Researcher: The target is an ArsR family transcriptional regulator from a Candidatus Woesearchaeota archaeon, or possibly one domain of it: MSEKNAFLDVLGYNPQAKILDVLITGRRLEYSATGIIRAADIGRATFYKIFPHLLKQSLILLTKKIGNIQLYTINQKNPTVQHLIKLHGQILKGILEQHKQTEIETPETEQIIA

The starting design is a 77-residue minibinder: SLEARKERLKFIIKEFIKLYFIFPMDKIAFLIEKAEAGGENKEEIEKEEKELEKEKGWFESMGKHLNKKVKELKALQ

This is the structural model for those sequences.
Amino acid sequence: MSEKNAFLDVLGYNPQAKILDVLITGRRLEYSATGIIRAADIGRATFYKIFPHLLKQSLILLTKKIGNIQLYTINQKNPTVQHLIKLHGQILKGILEQHKQTEIETPETEQIIA
Amino acid sequence: SLEARKERLKFIIKEFIKLYFIFPMDKIAFLIEKAEAGGENKEEIEKEEKELEKEKGWFESMGKHLNKKVKELKALQ
Repeated sequence: MSEKNAFLDVLGYNPQAKILDVLITGRRLEYSATGIIRAADIGRATFYKIFPHLLKQSLILLTKKIGNIQLYTINQKNPTVQHLIKLHGQILKGILEQHKQTEIETPETEQIIA
Repeated sequence: SLEARKERLKFIIKEFIKLYFIFPMDKIAFLIEKAEAGGENKEEIEKEEKELEKEKGWFESMGKHLNKKVKELKALQ
């Protein structure tokens, strides 16, 4: 509840959407697998079932290795990813604009009675 | 309620920060693109420049709105 997420509110609170949200939000960063698992708040076993599929589709890139740790980022050269990034931004802006409209249309008088 | 309003505003600010953090990097990427074009693709570059100016204005306006709401909620504490 306290961890509401605009992108997931639209696409569903499923592991694949959670991974995409993390990597699109942090597209200027590089993540280890453990970093993604923690940020996306998903099960480790579930991550390893899904993540190879994302790599195979070229949605995610291995950027470098630091010792035994592999770092990944979203593949911004992929046209599908470019569309997902645009969609992600539109969803977030939509919630922000709706918040602004809701604050204008909600009179305060009913909230005083409490 | 006040608690519900605080939680909603906290959520909205969290989502805003996601966009706000990325926007300067998008501007840097545009400046590199423009320099690499060397005067070519003028129409496409001008279109993208107009879009970035619109986005900059949006961030400024939304940021001011959210700052105002934070101050209003603090005053109700």

Where does it sit?

Modeller: Its two helices lie against a target helix carrying Leu92, Lys93, Leu96, His99 and Lys100. The first also reaches the target's N-terminal residues, Thr25, and a loop bearing Arg27 and Arg28. All structures and binding effects here are computed rather than measured, and may be mistaken.

Researcher: Consider Glu55 to Lys with Met62 to Gln, in the binder's second helix. Glu55 forms a salt bridge with target Lys93, and Met62 rests against target Leu96 and Lys100. Does the pair raise, lower or preserve predicted binding?

Modeller: It lowers it sharply, and no reliable pose emerges. Charge repulsion and a lost hydrophobic contact are both plausible causes, but they cannot be separated.

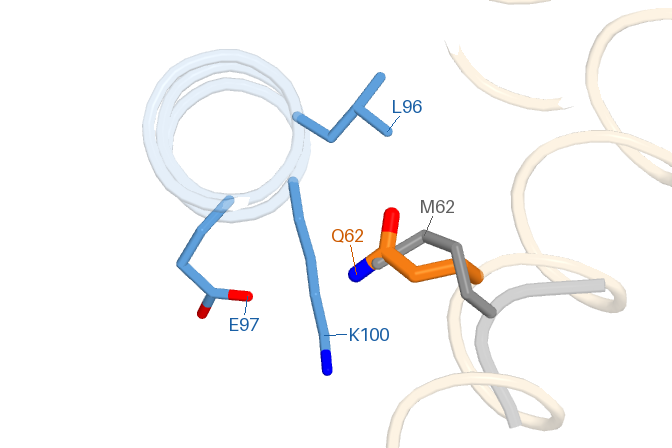
Met62 to Gln near target Leu96, Glu97 and Lys100, with the old side chain gray, the new one orange and target residues blue. The close-ups each come from a single predicted structure, whose polar contacts are dashed; the text goes by what most predictions agree on, which may be fewer bonds.

Researcher: Suppose binder Met62, against the same Leu96 and Lys100, becomes Phe. Is this predicted to be a poorer binder?

Modeller: No, a better one, and it becomes the best so far, the incumbent. Phe keeps both partners, and its ring probably covers the leucine and the lysine's carbon chain more fully. Binder Arg8 gains a hydrogen bond to target His99, while binder Glu15 and Ser61 each lose one.

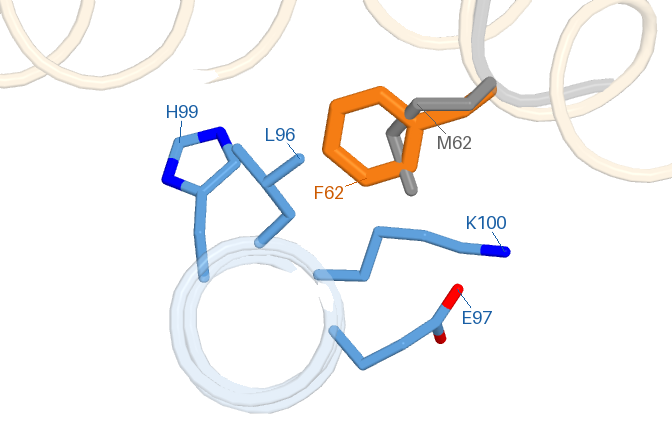
Met62 to Phe, with target Leu96, Glu97, His99 and Lys100.

Researcher: What is the expected affinity change for Glu15 to Lys with Phe62 to Glu? Binder Glu15, in the first helix, touches target Ala6, and Phe62 covers target Leu96 and Lys100.

Modeller: A large decrease, with no dependable pose. Both candidates with a polar residue at binder position 62 fare badly, consistent with a need for hydrophobic cover, though each carries a second edit.

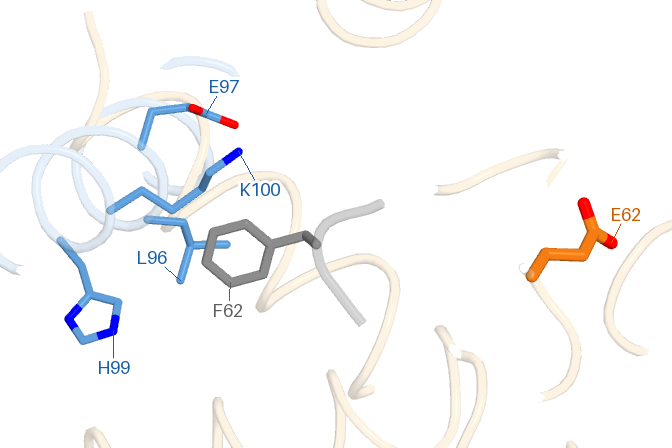
Phe62 to Glu, laid onto the earlier design's pose, with target Leu96, Glu97, His99 and Lys100.

Researcher: Binder Asp26, in the first helix, forms salt bridges with target Arg27 and Arg28. Is Asp26 to Glu predicted to bind better, worse or the same as the incumbent?

Modeller: Much worse. Glu keeps both bridges and adds packing against Arg28, while binder Arg8 loses its hydrogen bond to target His99. These contacts hardly explain so large a drop.

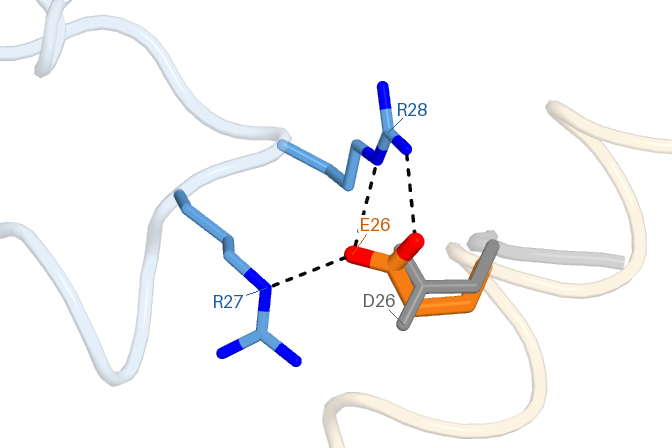
Asp26 to Glu, with target Arg27 and Arg28.

Researcher: Consider Pro24 to Ser, at a first-helix binder position with no lasting target contact. Does it raise, lower or preserve predicted binding?

Modeller: It raises it, and Ser24 joins Phe62 in the incumbent. Ser makes no steady contact either, but replacing proline may let the helix settle differently. Binder Glu15 regains its hydrogen bond to the backbone of target Ala6, and binder Phe21 meets target Thr25. Binder Ile22 leaves the target's arginines, and the Arg8 hydrogen bond goes.

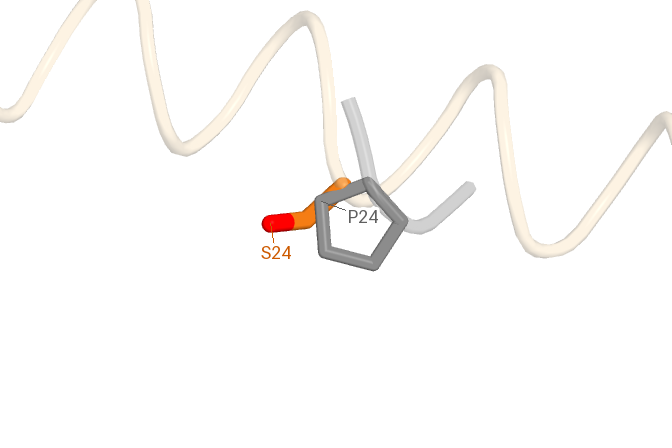
Pro24 to Ser, with no target residue close enough to draw.

Researcher: Suppose we have Phe21 to Leu, where the binder's ring lies against target Thr25 and Leu29. Does the modelled binding become poorer?

Modeller: Yes, poorer. Leu holds neither contact, probably because it lacks the ring's reach.

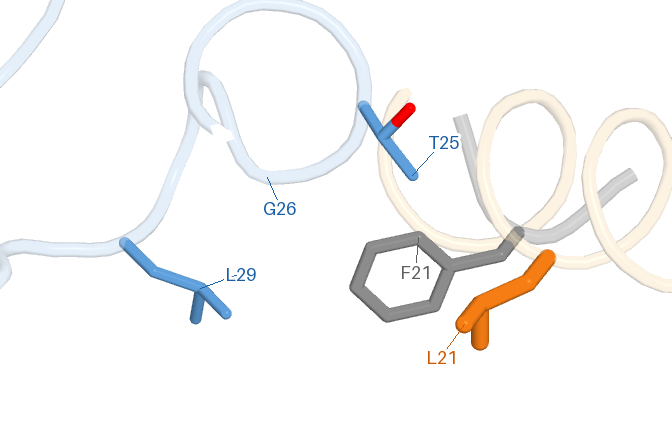
Phe21 to Leu, with target Thr25, Gly26 and Leu29.

Researcher: What affinity change is expected for Glu15 to Lys with Met25 to Tyr? Binder Glu15 touches target Ala6 and hydrogen-bonds to its backbone, while binder Met25 leans on target Arg28.

Modeller: A large decrease. Lys only grazes target Lys4 and Leu96, and Tyr finds no steady partner. The pose shifts, and binder Phe11 loses target Lys4, Asn5 and Ala6. Lys cannot accept a backbone hydrogen bond as Glu does, which may matter, but Tyr could also contribute.

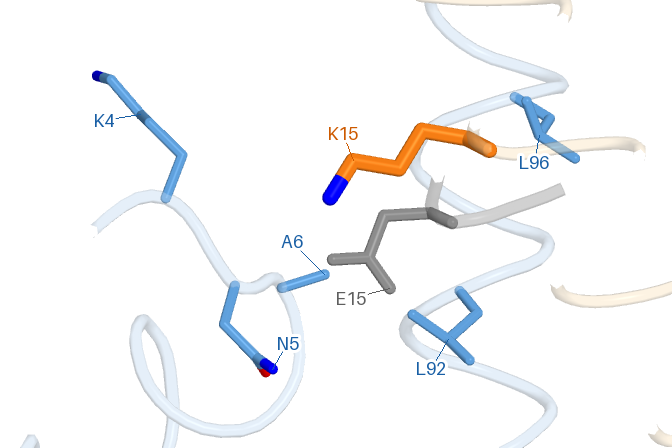
Glu15 to Lys, with target Lys4, Asn5, Ala6, Leu92 and Leu96.

Researcher: Take Glu15 to Asp with Leu19 to Gly. Binder Glu15 holds that same backbone, and binder Leu19 sits against target Leu92 and Lys93. Is the prediction better, worse or the same?

Modeller: Far worse. Asp touches target Leu92 and Leu96 instead of Ala6, Gly scarcely reaches Leu92, and binder Phe11 loses target Asn5, Ala6 and Ile95. Asp may be too short, while Gly removes hydrophobic bulk and tends to weaken helices. Either could be responsible.

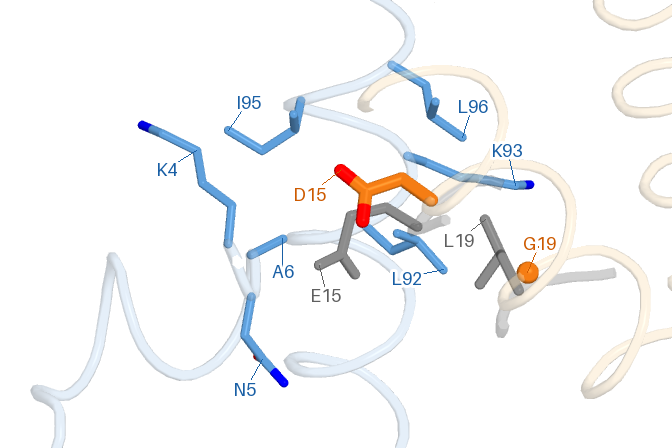
Glu15 to Asp and Leu19 to Gly, with target Lys4, Asn5, Ala6, Leu92, Lys93, Ile95 and Leu96.

Researcher: Consider Trp58 to Phe in the binder's second helix. Trp contacts target Lys93, Leu96 and Glu97, hydrogen-bonding to the last. Is predicted binding raised, lowered or preserved?

Modeller: Preserved, so the incumbent keeps Trp. Phe retains only Leu96, which binder Leu19 now touches in place of binder Ile12. Covering that leucine seems to matter more than the hydrogen bond.

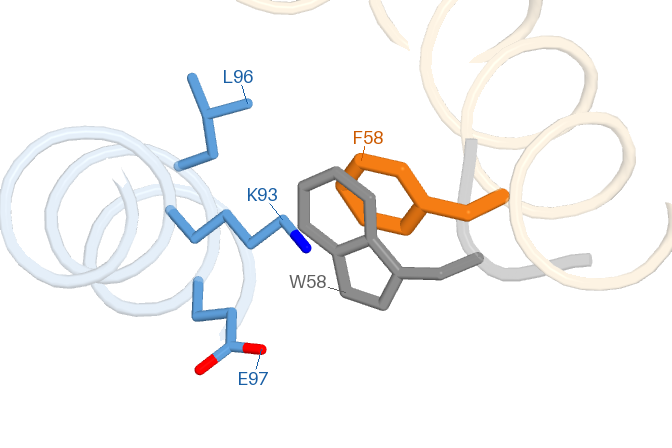
Trp58 to Phe, with target Lys93, Leu96 and Glu97.

Researcher: Suppose Ile12 to Arg is present. This first-helix binder residue nestles against target Leu96 and His99. Is a poorer binder expected?

Modeller: Yes, a poorer one. Arg keeps both partners and adds a hydrogen bond to His99 and a salt bridge with target Glu103. However, binder Trp58 loses target Leu96, and binder His65 loses Glu103. The new polar contacts apparently do not make up for disturbed packing.

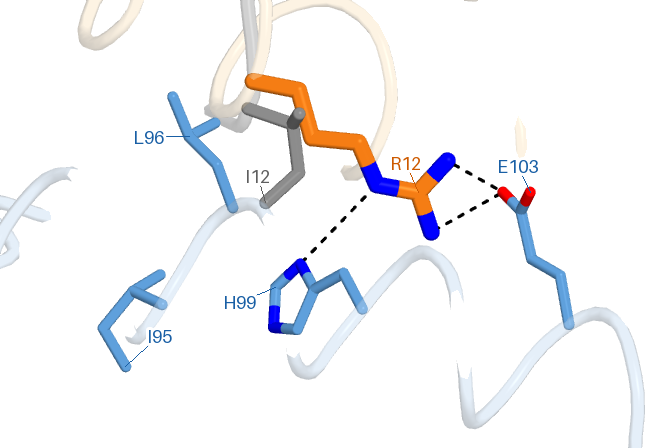
Ile12 to Arg, with target Ile95, Leu96, His99 and Glu103.

Researcher: Binder Lys18, in the first helix, forms a salt bridge with target Asp21 and lies along target Thr25 and Leu92. What is the expected affinity change for Lys18 to Glu?

Modeller: A decrease. Glu keeps the packing and hydrogen-bonds to Thr25, but puts a negative charge beside Asp21. Losing that attraction is the likely cost.

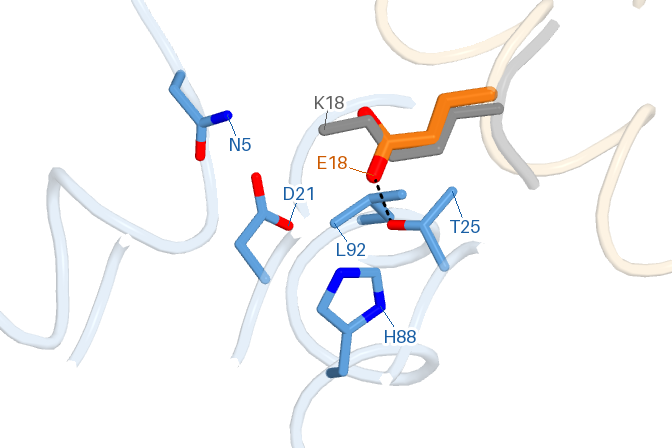
Lys18 to Glu, with target Asn5, Asp21, Thr25, His88 and Leu92.

Researcher: Is Met25 to Gln, where the binder leans on target Arg28, predicted to be better, worse or the same?

Modeller: About the same, and Met stays. Gln also rests against Arg28, suggesting that a flexible chain of similar length suffices.

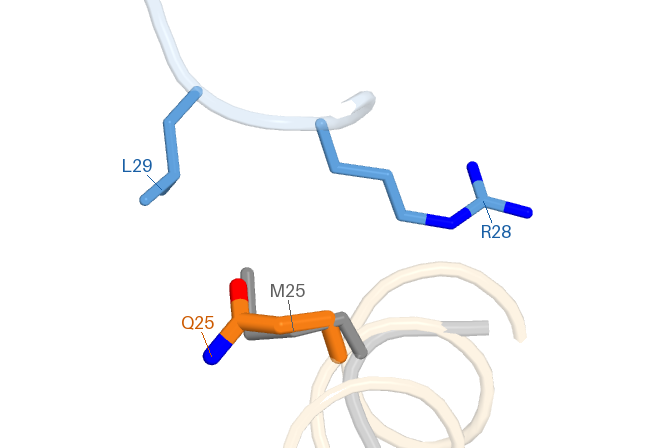
Met25 to Gln, with target Arg28 and Leu29.

Researcher: Consider Leu76 to Ile at the end of the binder's second helix, where Leu just brushes target Gln111. Does it raise, lower or preserve modelled binding?

Modeller: It preserves it, and Leu stays. Ile has no steady contact, but there was probably little to lose.

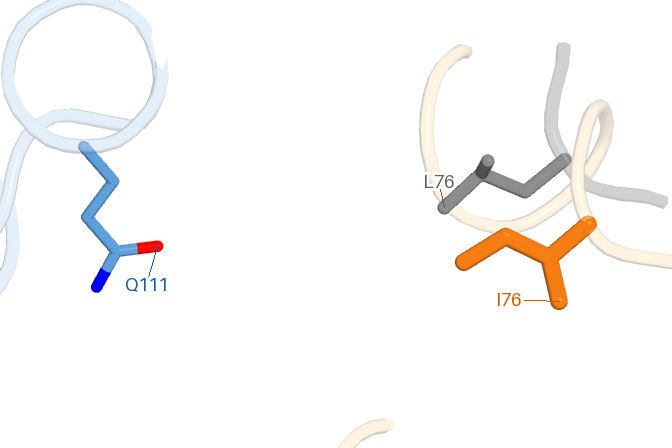
Leu76 to Ile, with target Gln111.

Researcher: Suppose binder Lys18, paired with target Asp21 and touching Thr25 and Leu92, becomes Leu. Does predicted binding suffer?

Modeller: Yes, severely. Leu keeps the packing but not the salt bridge, and binder Phe21 loses target Thr25. Both replacements point to the value of a positive charge here, although charge alone does not explain why Leu fares worse than Glu.

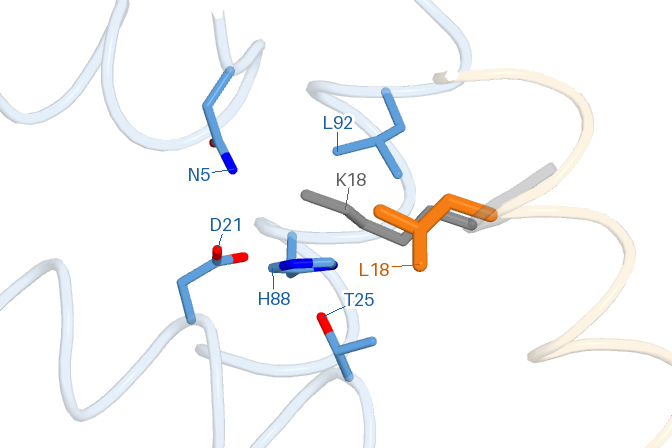
Lys18 to Leu, with target Asn5, Asp21, Thr25, His88 and Leu92.

Researcher: What affinity change is expected for Ile12 to Arg with Ile22 to Gln? Binder Ile12 touches target Leu96 and His99, and binder Ile22 touches target Thr25.

Modeller: A decrease. Arg hydrogen-bonds to target His99, and Gln to target His88 and the backbone of target Ile24. Yet the pose shifts, binder Phe21 loses Thr25, and binder Trp58 again loses Leu96. Arg12 is unfavorable alone, so Gln22 need not be at fault, but it offers no rescue.

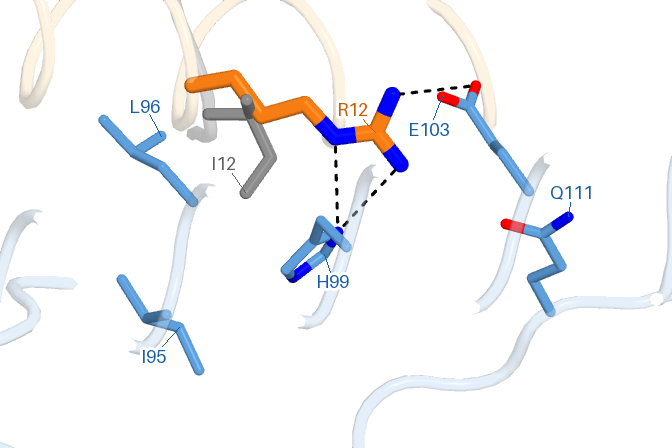
Ile12 to Arg, with target Ile95, Leu96, His99, Glu103 and Gln111.

Researcher: Take Asp26 to Glu with His65 to Phe. Binder Asp26 pairs with target Arg27 and Arg28, and second-helix His65 touches target Glu103. Is predicted binding better, worse or the same?

Modeller: Better, and both edits enter the incumbent. Glu keeps the salt bridges and lies against both arginines, while Phe spreads over target His99, Lys100 and Glu103. That broader cover is a plausible cause, since Glu26 alone fares badly. But that result comes from a binder still carrying Pro24, so the credit remains uncertain.

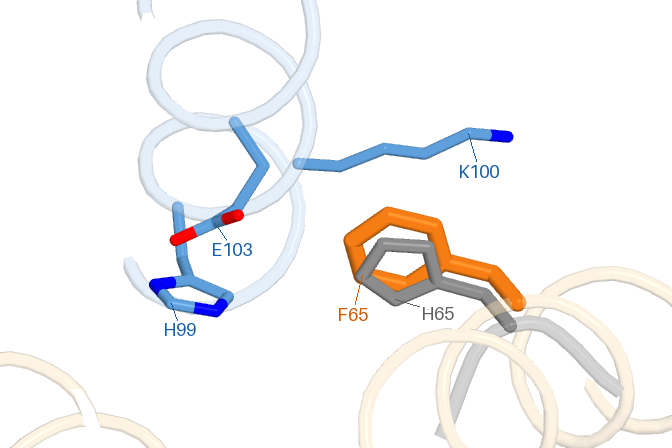
His65 to Phe, with target His99, Lys100 and Glu103.

Researcher: Consider Gln77 to Glu at the binder's tail, which has no lasting target contact. Does it raise, lower or preserve predicted binding?

Modeller: It preserves it, and Gln stays. Glu makes no steady contact either, so its charge probably goes unfelt.

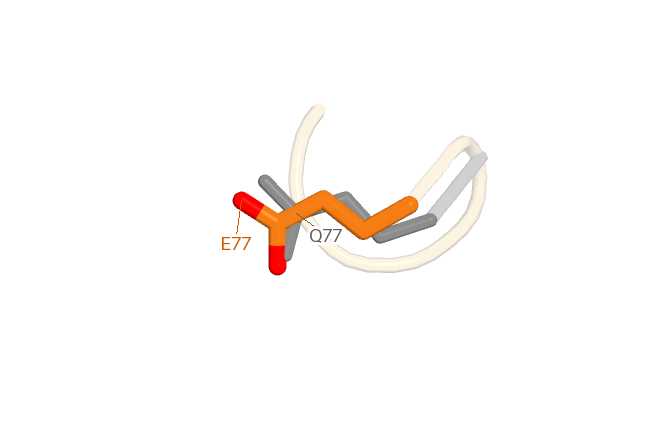
Gln77 to Glu, with no target residue close enough to draw.

Researcher: Which design is best overall?

Modeller: The one carrying Pro24 to Ser, Asp26 to Glu, Met62 to Phe and His65 to Phe. Its interface is confidently modelled, and it is predicted to bind far better than the start: SLEARKERLKFIIKEFIKLYFIFSMEKIAFLIEKAEAGGENKEEIEKEEKELEKEKGWFESFGKFLNKKVKELKALQ

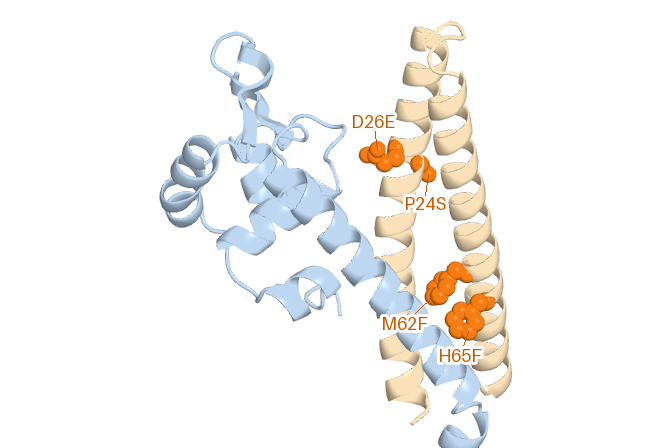
The final complex, with the target pale blue, the binder pale orange and side chains that differ from the start as orange spheres.

Researcher: What does this target want from a binder?

Modeller: The predictions favor hydrophobic cover along the target helix from Leu92 to Glu103, supplied by binder Ile12, Phe16, Leu19, Phe62, Phe65 and an aromatic at 58. On the binder's first helix, they favor Phe11 and Glu15 against the target's N-terminus, Lys18 facing target Asp21, Phe21 against target Thr25, and Ser over Pro at 24. An acid at binder position 26 meets the target's arginines, though Glu is favored only alongside Ser24 and Phe65.

Binder positions 25, 76 and 77 tolerate modest changes. The predictions discourage removing the positive charge at 18, shrinking 21 or placing Arg at 12. On the weaker evidence of paired edits, they also discourage replacing Glu15, putting Gly at 19 or making 62 polar.